Biochemist: The target is a bacterial YbaK/aminoacyl-tRNA synthetase-associated domain-containing protein, and the binder is a 91-residue minibinder.

Target sequence: MAEAVRKRAANAEINCADASTIAENFRVDMLEVGVTIDLLEIRLKRCQLGLFGYGRKTMIIAPAAEVSKELEKAIRGALADGRLPCLAAWKVADGIGIARMDVSSACEALKIKIKPCQLGAF

Starting binder: QKELEKKLFEKLKKYAKKNGYSFSYSKDGSSFTLIDLKDGSKSAVRGGAILPNMFRFFEENYDEEDFDEDTYETAFENLVKKAKLLKKLLQ

Folding the sequences together gives this model.
Amino acid sequence: MAEAVRKRAANAEINCADASTIAENFRVDMLEVGVTIDLLEIRLKRCQLGLFGYGRKTMIIAPAAEVSKELEKAIRGALADGRLPCLAAWKVADGIGIARMDVSSACEALKIKIKPCQLGAF
Amino acid sequence: QKELEKKLFEKLKKYAKKNGYSFSYSKDGSSFTLIDLKDGSKSAVRGGAILPNMFRFFEENYDEEDFDEDTYETAFENLVKKAKLLKKLLQ
């Protein structure tokens, strides 16, 4: 697995999407890939929810102007301890057919915190 | 970053104690030990290395004054999960 991480890393950086592909290919939990990335001193970038990895103090997620009742219900139904897990956010997006970052925008509007990161970054 | 890491480690030590763990770290932050006080099981991590992307997340998104109790609790939960996973992988 470490060699797969190194091969996908460019300039000691790896995108969340590439880390997810490694987890699928090796049939391991995302957190195992996250630990491996940390141990290799590789920087995780381009969070698929837009929550980090786009530049220091760079907010690319704006609160949604409107959140449909269907989306709000899906988000609130997927909460764990009042927060939306990253994996659950992906499942909500896939189930409704919207972009993952659109779920993040809805959570900003609803003031719902997304945690934990599947890779352990947050 | 070094000052932020030290502040995080001191908060993690506090939360570990509240949750039945003992947490200690080296002066340079390169290693730490987590002991579950209920059964004495140990997790030791060389290189201080299972937190750097979490530190980068905090550095990118928060000033020190913006950290709240939920943020530190999340950091502790991630630390425990990663340490236990690493121990299993190195077995």

What is the site like?

Structural biologist: It combines hydrophobic residues, including Leu31, Val35, Phe52 and Phe122, with exposed backbone, acidic Asp38 and basic Arg83, Lys113 and Lys115. The binder meets it mainly through its second and third helices. All structures and effects here come from a structural model, so they are plausible predictions, unconfirmed by measurement.

Biochemist: What does T71D do in the third helix?

Structural biologist: The modelled interaction gets stronger, and this variant becomes the template for further mutations. Thr71 only grazes the target's Lys113, whereas aspartate forms salt bridges with Lys113 and Lys115. That apparently outweighs binder Asp70 losing its own bridge to Lys113.

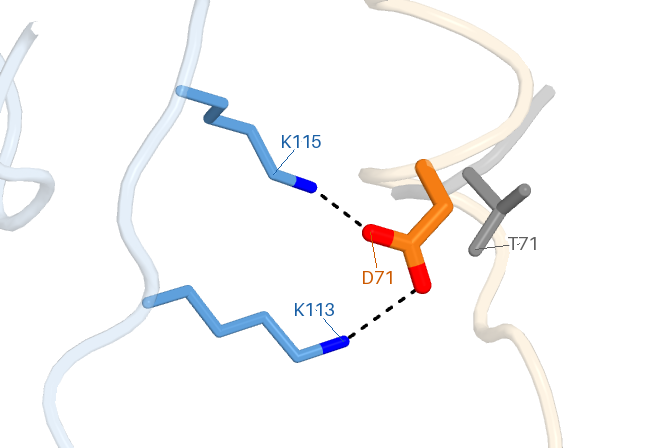
T71D beside target Lys113 and Lys115, with the old side chain gray, the new one orange and target residues blue. The close-ups each come from a single predicted structure, whose polar contacts are dashed; the text goes by what most predictions agree on, which may be fewer bonds.

Biochemist: And I50S in a loop, with F57I in the second helix?

Structural biologist: The pair underperforms in silico. Serine gives up Ile50's faint target contacts, while Ile57 keeps the target's Phe52 but trades Phe122 for Ala121. An aromatic ring may fit those phenylalanines better, though neither mutation is tested alone.

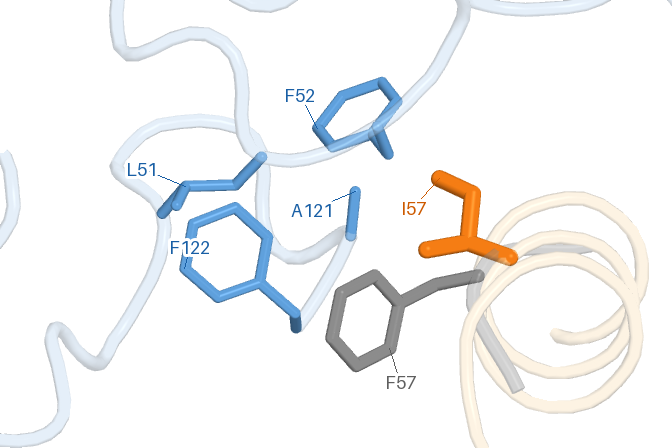
F57I with target Phe52, Ala121 and Phe122.

Biochemist: What about I50P with E60K, in the same loop and helix?

Structural biologist: The modelled interaction weakens. Pro50 rests against target Asp38, but Lys60 loses the glutamate's packing on target Phe52 and its hydrogen bond to the Gly53 backbone. Lysine's side chain cannot accept such a bond, which may contribute.

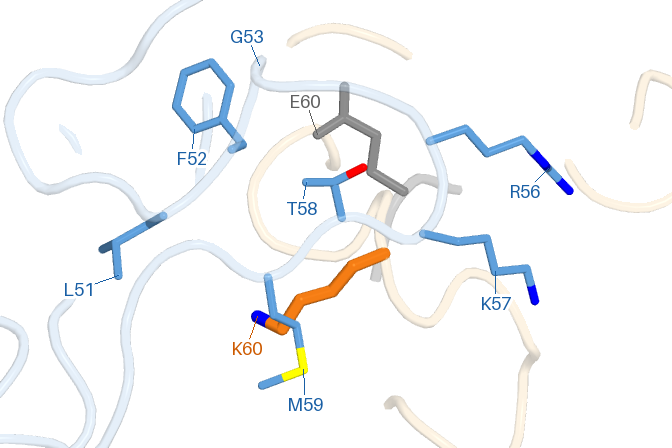
E60K near target Phe52, Gly53 and Lys57.

Biochemist: How does K82P fare in the third helix?

Structural biologist: It underperforms severely in silico. Lys82 lies against the target's Leu31 and Val35, pairs with Asp38 and hydrogen-bonds to the Gly120 backbone. The variant cannot be placed reliably, but proline lacks that reach and charge, and probably distorts the helix.

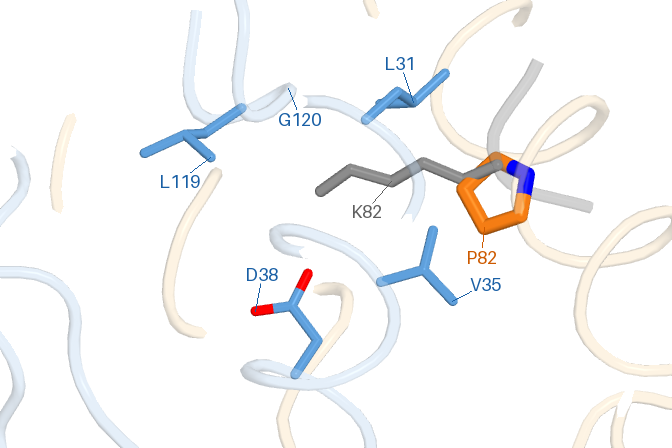
K82P with target Leu31, Val35, Asp38 and Gly120.

Biochemist: And T74M, earlier in that helix?

Structural biologist: The prediction is essentially unchanged, so threonine stays. Methionine extends the packing from target Lys115 to Arg83 and Pro116, without evident benefit.

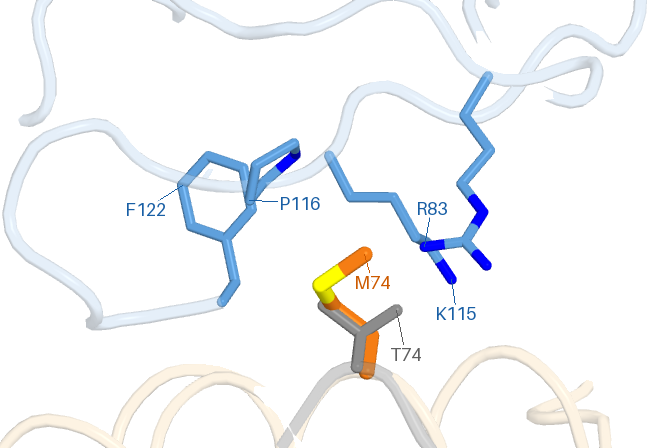
T74M with target Arg83, Lys115 and Pro116.

Biochemist: What does the loop charge reversal E65R do?

Structural biologist: It roughly ties with the template in silico and is not kept. Glu65 brushes target Lys113, while arginine forms a salt bridge with target Glu108. Packing lost at binder Asn53 and Asp70 may offset that.

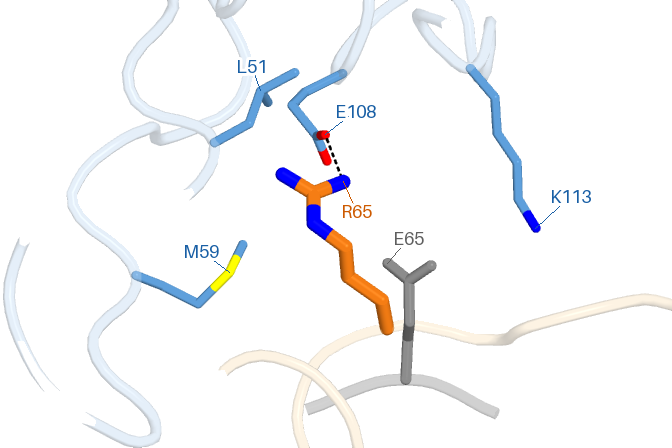
E65R with target Glu108 and Lys113.

Biochemist: And E64S, at the end of the second helix?

Structural biologist: The modelled interaction holds level, and Glu64 stays. Serine drops the packing on target Lys57 and Met59 and a bond to the Thr58 backbone, so these seem dispensable in this template.

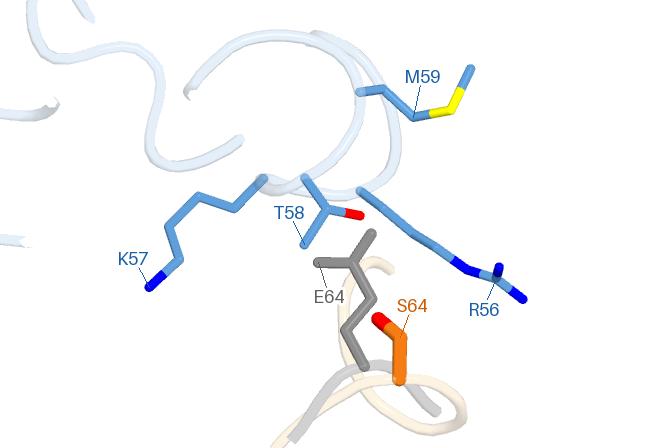
E64S with target Lys57, Thr58 and Met59.

Biochemist: What about Q1S, at the amino terminus?

Structural biologist: It outperforms the template in silico and is carried forward. Neither residue has a lasting target contact. Elsewhere, target Arg83 gains a hydrogen bond from binder Thr74 and loses packing with Asp70, but the contacts offer no clear explanation.

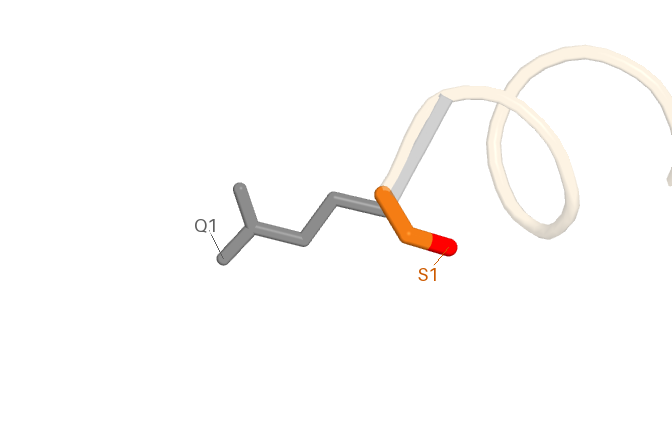
Q1S, with no target residue close enough to draw.

Biochemist: How about V45I in the third strand, together with F57Y?

Structural biologist: The modelled interaction strengthens, and both join the template. Binder position 45 stays off the target, and Tyr57 keeps a ring against target Phe122, though not Phe52 in this pose. Binder Ala49 and Ile50 gain packing on target Leu39 and Asp38, while Pro52 and Asn53 lose some contact with Asp38. Either mutation could be responsible.

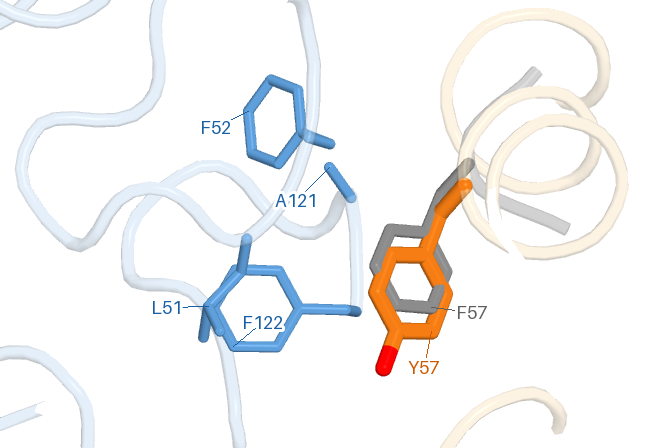
F57Y with target Phe52 and Phe122.

Biochemist: And N53F in the second helix, with F67M in the following loop?

Structural biologist: This variant underperforms by a wide margin in silico. Asn53 hydrogen-bonds to the target's Asp38 and the backbone of Ile42 and Leu44, whereas phenylalanine merely leans on Asp38. Met67 loses only a glancing contact with target Lys113, so the missing polar network is the likelier cause.

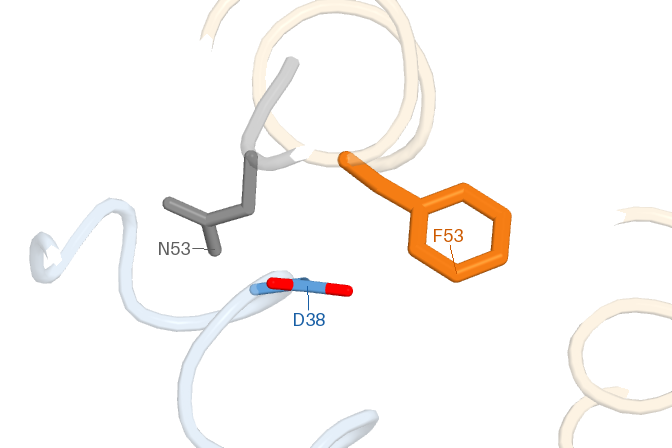
N53F beside target Asp38, with the old binder laid onto the new pose.

Biochemist: What does E60I do alone?

Structural biologist: The modelled interaction gets much weaker. Isoleucine cannot hydrogen-bond to the target's Gly53 backbone and only skims Arg56 and Lys57. Like the earlier lysine, it suggests that this loop needs an acceptor at binder position 60.

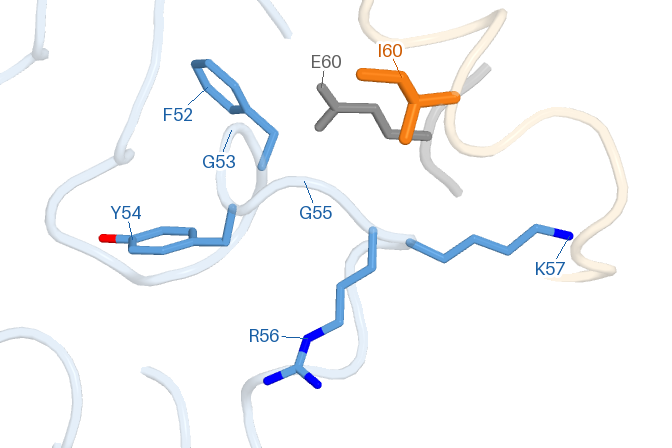
E60I with target Gly53, Arg56 and Lys57.

Biochemist: And S24E in the first strand, with L86A in the third helix?

Structural biologist: There is no appreciable predicted change, and neither is kept. Binder position 24 stays out of contact. Ala86 loses target Val35 but retains Leu39, which binder Leu90 now also reaches, perhaps compensating.

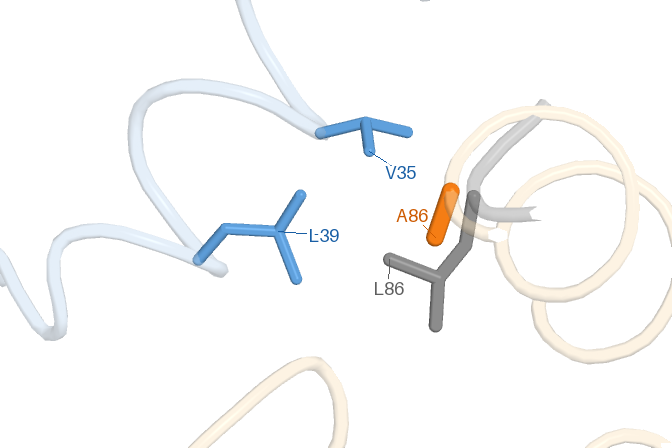
L86A with target Val35 and Leu39.

Biochemist: What about D68N and D71N, around the start of the third helix?

Structural biologist: Together they weaken the modelled interaction greatly. Asp68 loses its salt bridge to target Lys113, and Asp71 its bridges to Lys113 and Lys115. Asparagine is similar in size but neutral, so charge appears to matter here, consistent with T71D.

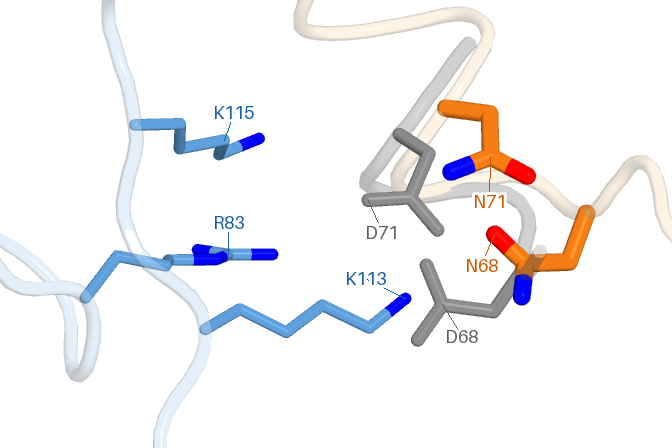
D68N and D71N with target Arg83, Lys113 and Lys115.

Biochemist: How do F9L in the first helix and N78T in the third fare?

Structural biologist: The variant outperforms in silico and becomes the template. Binder position 9 does not engage the target. Thr78 preserves asparagine's packing on target Gly120 and its bond to the Phe122 backbone, and adds packing on Phe122. Its methyl group may help, although Leu9 could act through the fold.

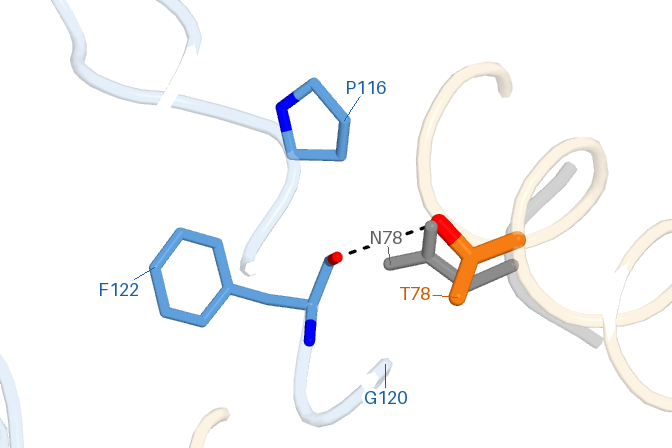
N78T with target Gly120 and Phe122.

Biochemist: And R56Q with E60K, both in the second helix?

Structural biologist: In silico, they underperform heavily. Gln56 removes a positive charge near target Arg43 and hydrogen-bonds to Lys45 and the Leu44 backbone, which looks favorable. But Lys60 shifts to target Leu51 and Met59, abandoning the Gly53 bond. Given E60I, that loss probably dominates.

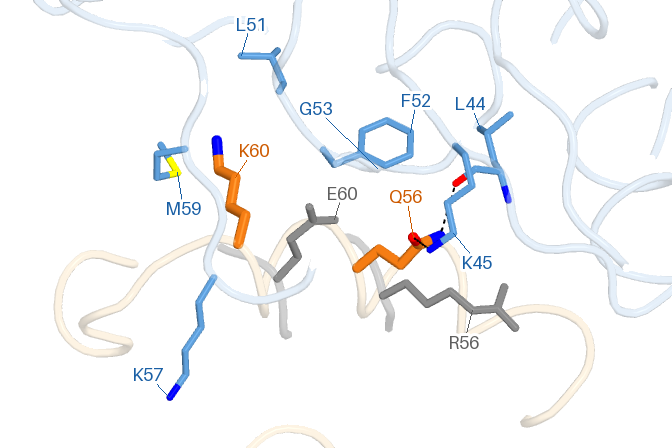
R56Q and E60K with target Leu44, Lys45, Leu51, Gly53 and Met59.

Biochemist: What about the loop mutation L51V with E64Q?

Structural biologist: The modelled interaction is far weaker. Binder position 51 has no stable target contact either way. In this template Glu64 pairs with target Arg56 and packs against Thr58, while glutamine hardly reaches the surface. Yet E64S is neutral in an earlier template, so either that bridge now matters or Val51 disturbs the binder itself.

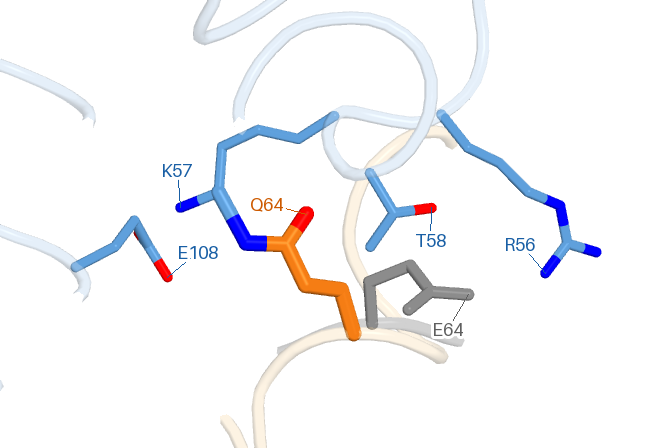
E64Q with target Arg56, Lys57 and Thr58.

Biochemist: And P52M, early in the second helix?

Structural biologist: It underperforms in silico. Pro52 is clear of the target here, whereas methionine reaches its Glu41, Ile42 and Arg43. However, binder Arg56 ends up near the like-charged target Lys45, and Thr78 loses its packing on Phe122. Proline may help set the helix's position.

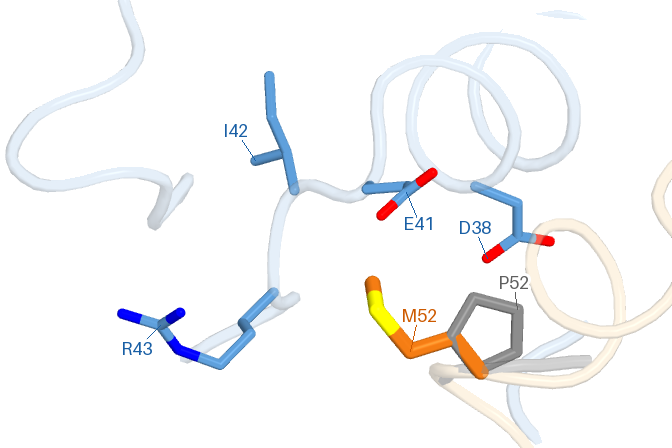
P52M with target Glu41, Ile42 and Arg43.

Biochemist: What happens when R56Q comes with D70Y in the third helix?

Structural biologist: The modelled interaction weakens sharply. Gln56 again bonds to the target's Leu44 backbone. Tyr70 packs against target Asp81 and Arg83 but forfeits aspartate's salt bridges to Arg83 and Lys115. Lost charge is a plausible cause, though R56Q is never tested alone and may share the blame.

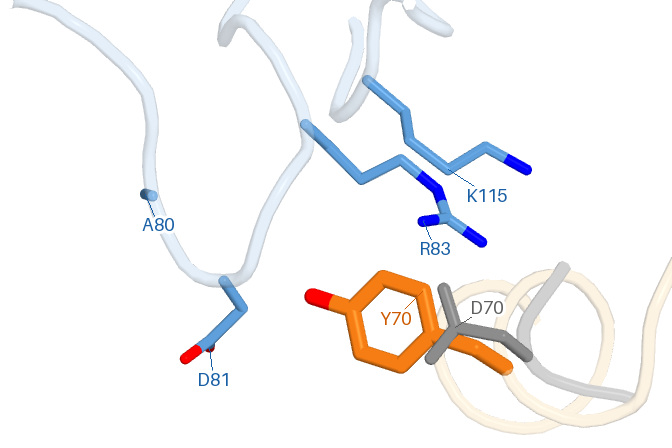
D70Y with target Asp81, Arg83 and Lys115.

Biochemist: Which design comes out best overall?

Structural biologist: The template carrying Q1S, F9L, V45I, F57Y, T71D and N78T, which far outperforms the starting binder in silico.

Final sequence: SKELEKKLLEKLKKYAKKNGYSFSYSKDGSSFTLIDLKDGSKSAIRGGAILPNMFRYFEENYDEEDFDEDDYETAFETLVKKAKLLKKLLQ

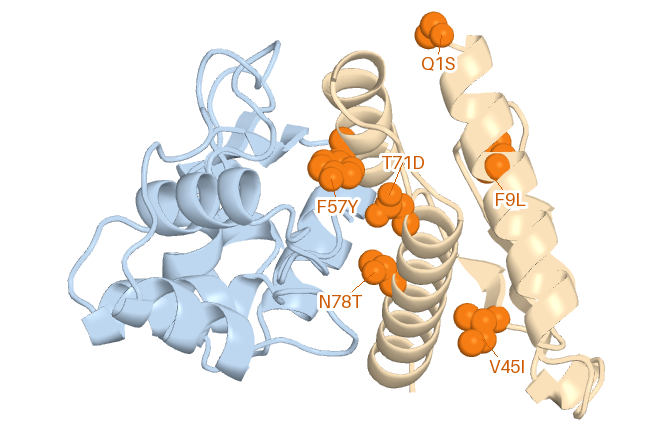
The final complex, with the target pale blue, the binder pale orange and side chains that differ from the start as orange spheres.

Biochemist: So what does this target want from a binder?

Structural biologist: The predictions favor aspartates at binder positions 68, 70 and 71, facing the target's Arg83, Lys113 and Lys115. They also favor side chains that bond to exposed target backbone: Asn53 to Ile42 and Leu44, Glu60 to Gly53, and Lys82 to Gly120, with that lysine also pairing with target Asp38.

Around the target's Phe52 and Phe122, an aromatic residue at binder position 57 and threonine at 78 appear suitable, though the evidence comes from paired mutations. Binder leucines 85, 86 and 89 cover the target's helical surface from Leu31 to Leu39.

The predictions argue against neutralizing the acidic cluster, replacing the backbone-binding residues with hydrophobic ones, putting lysine at 60 or proline at 82, and swapping Pro52 for methionine. Extra contact alone, as at positions 52, 65 and 74, brings no predicted gain.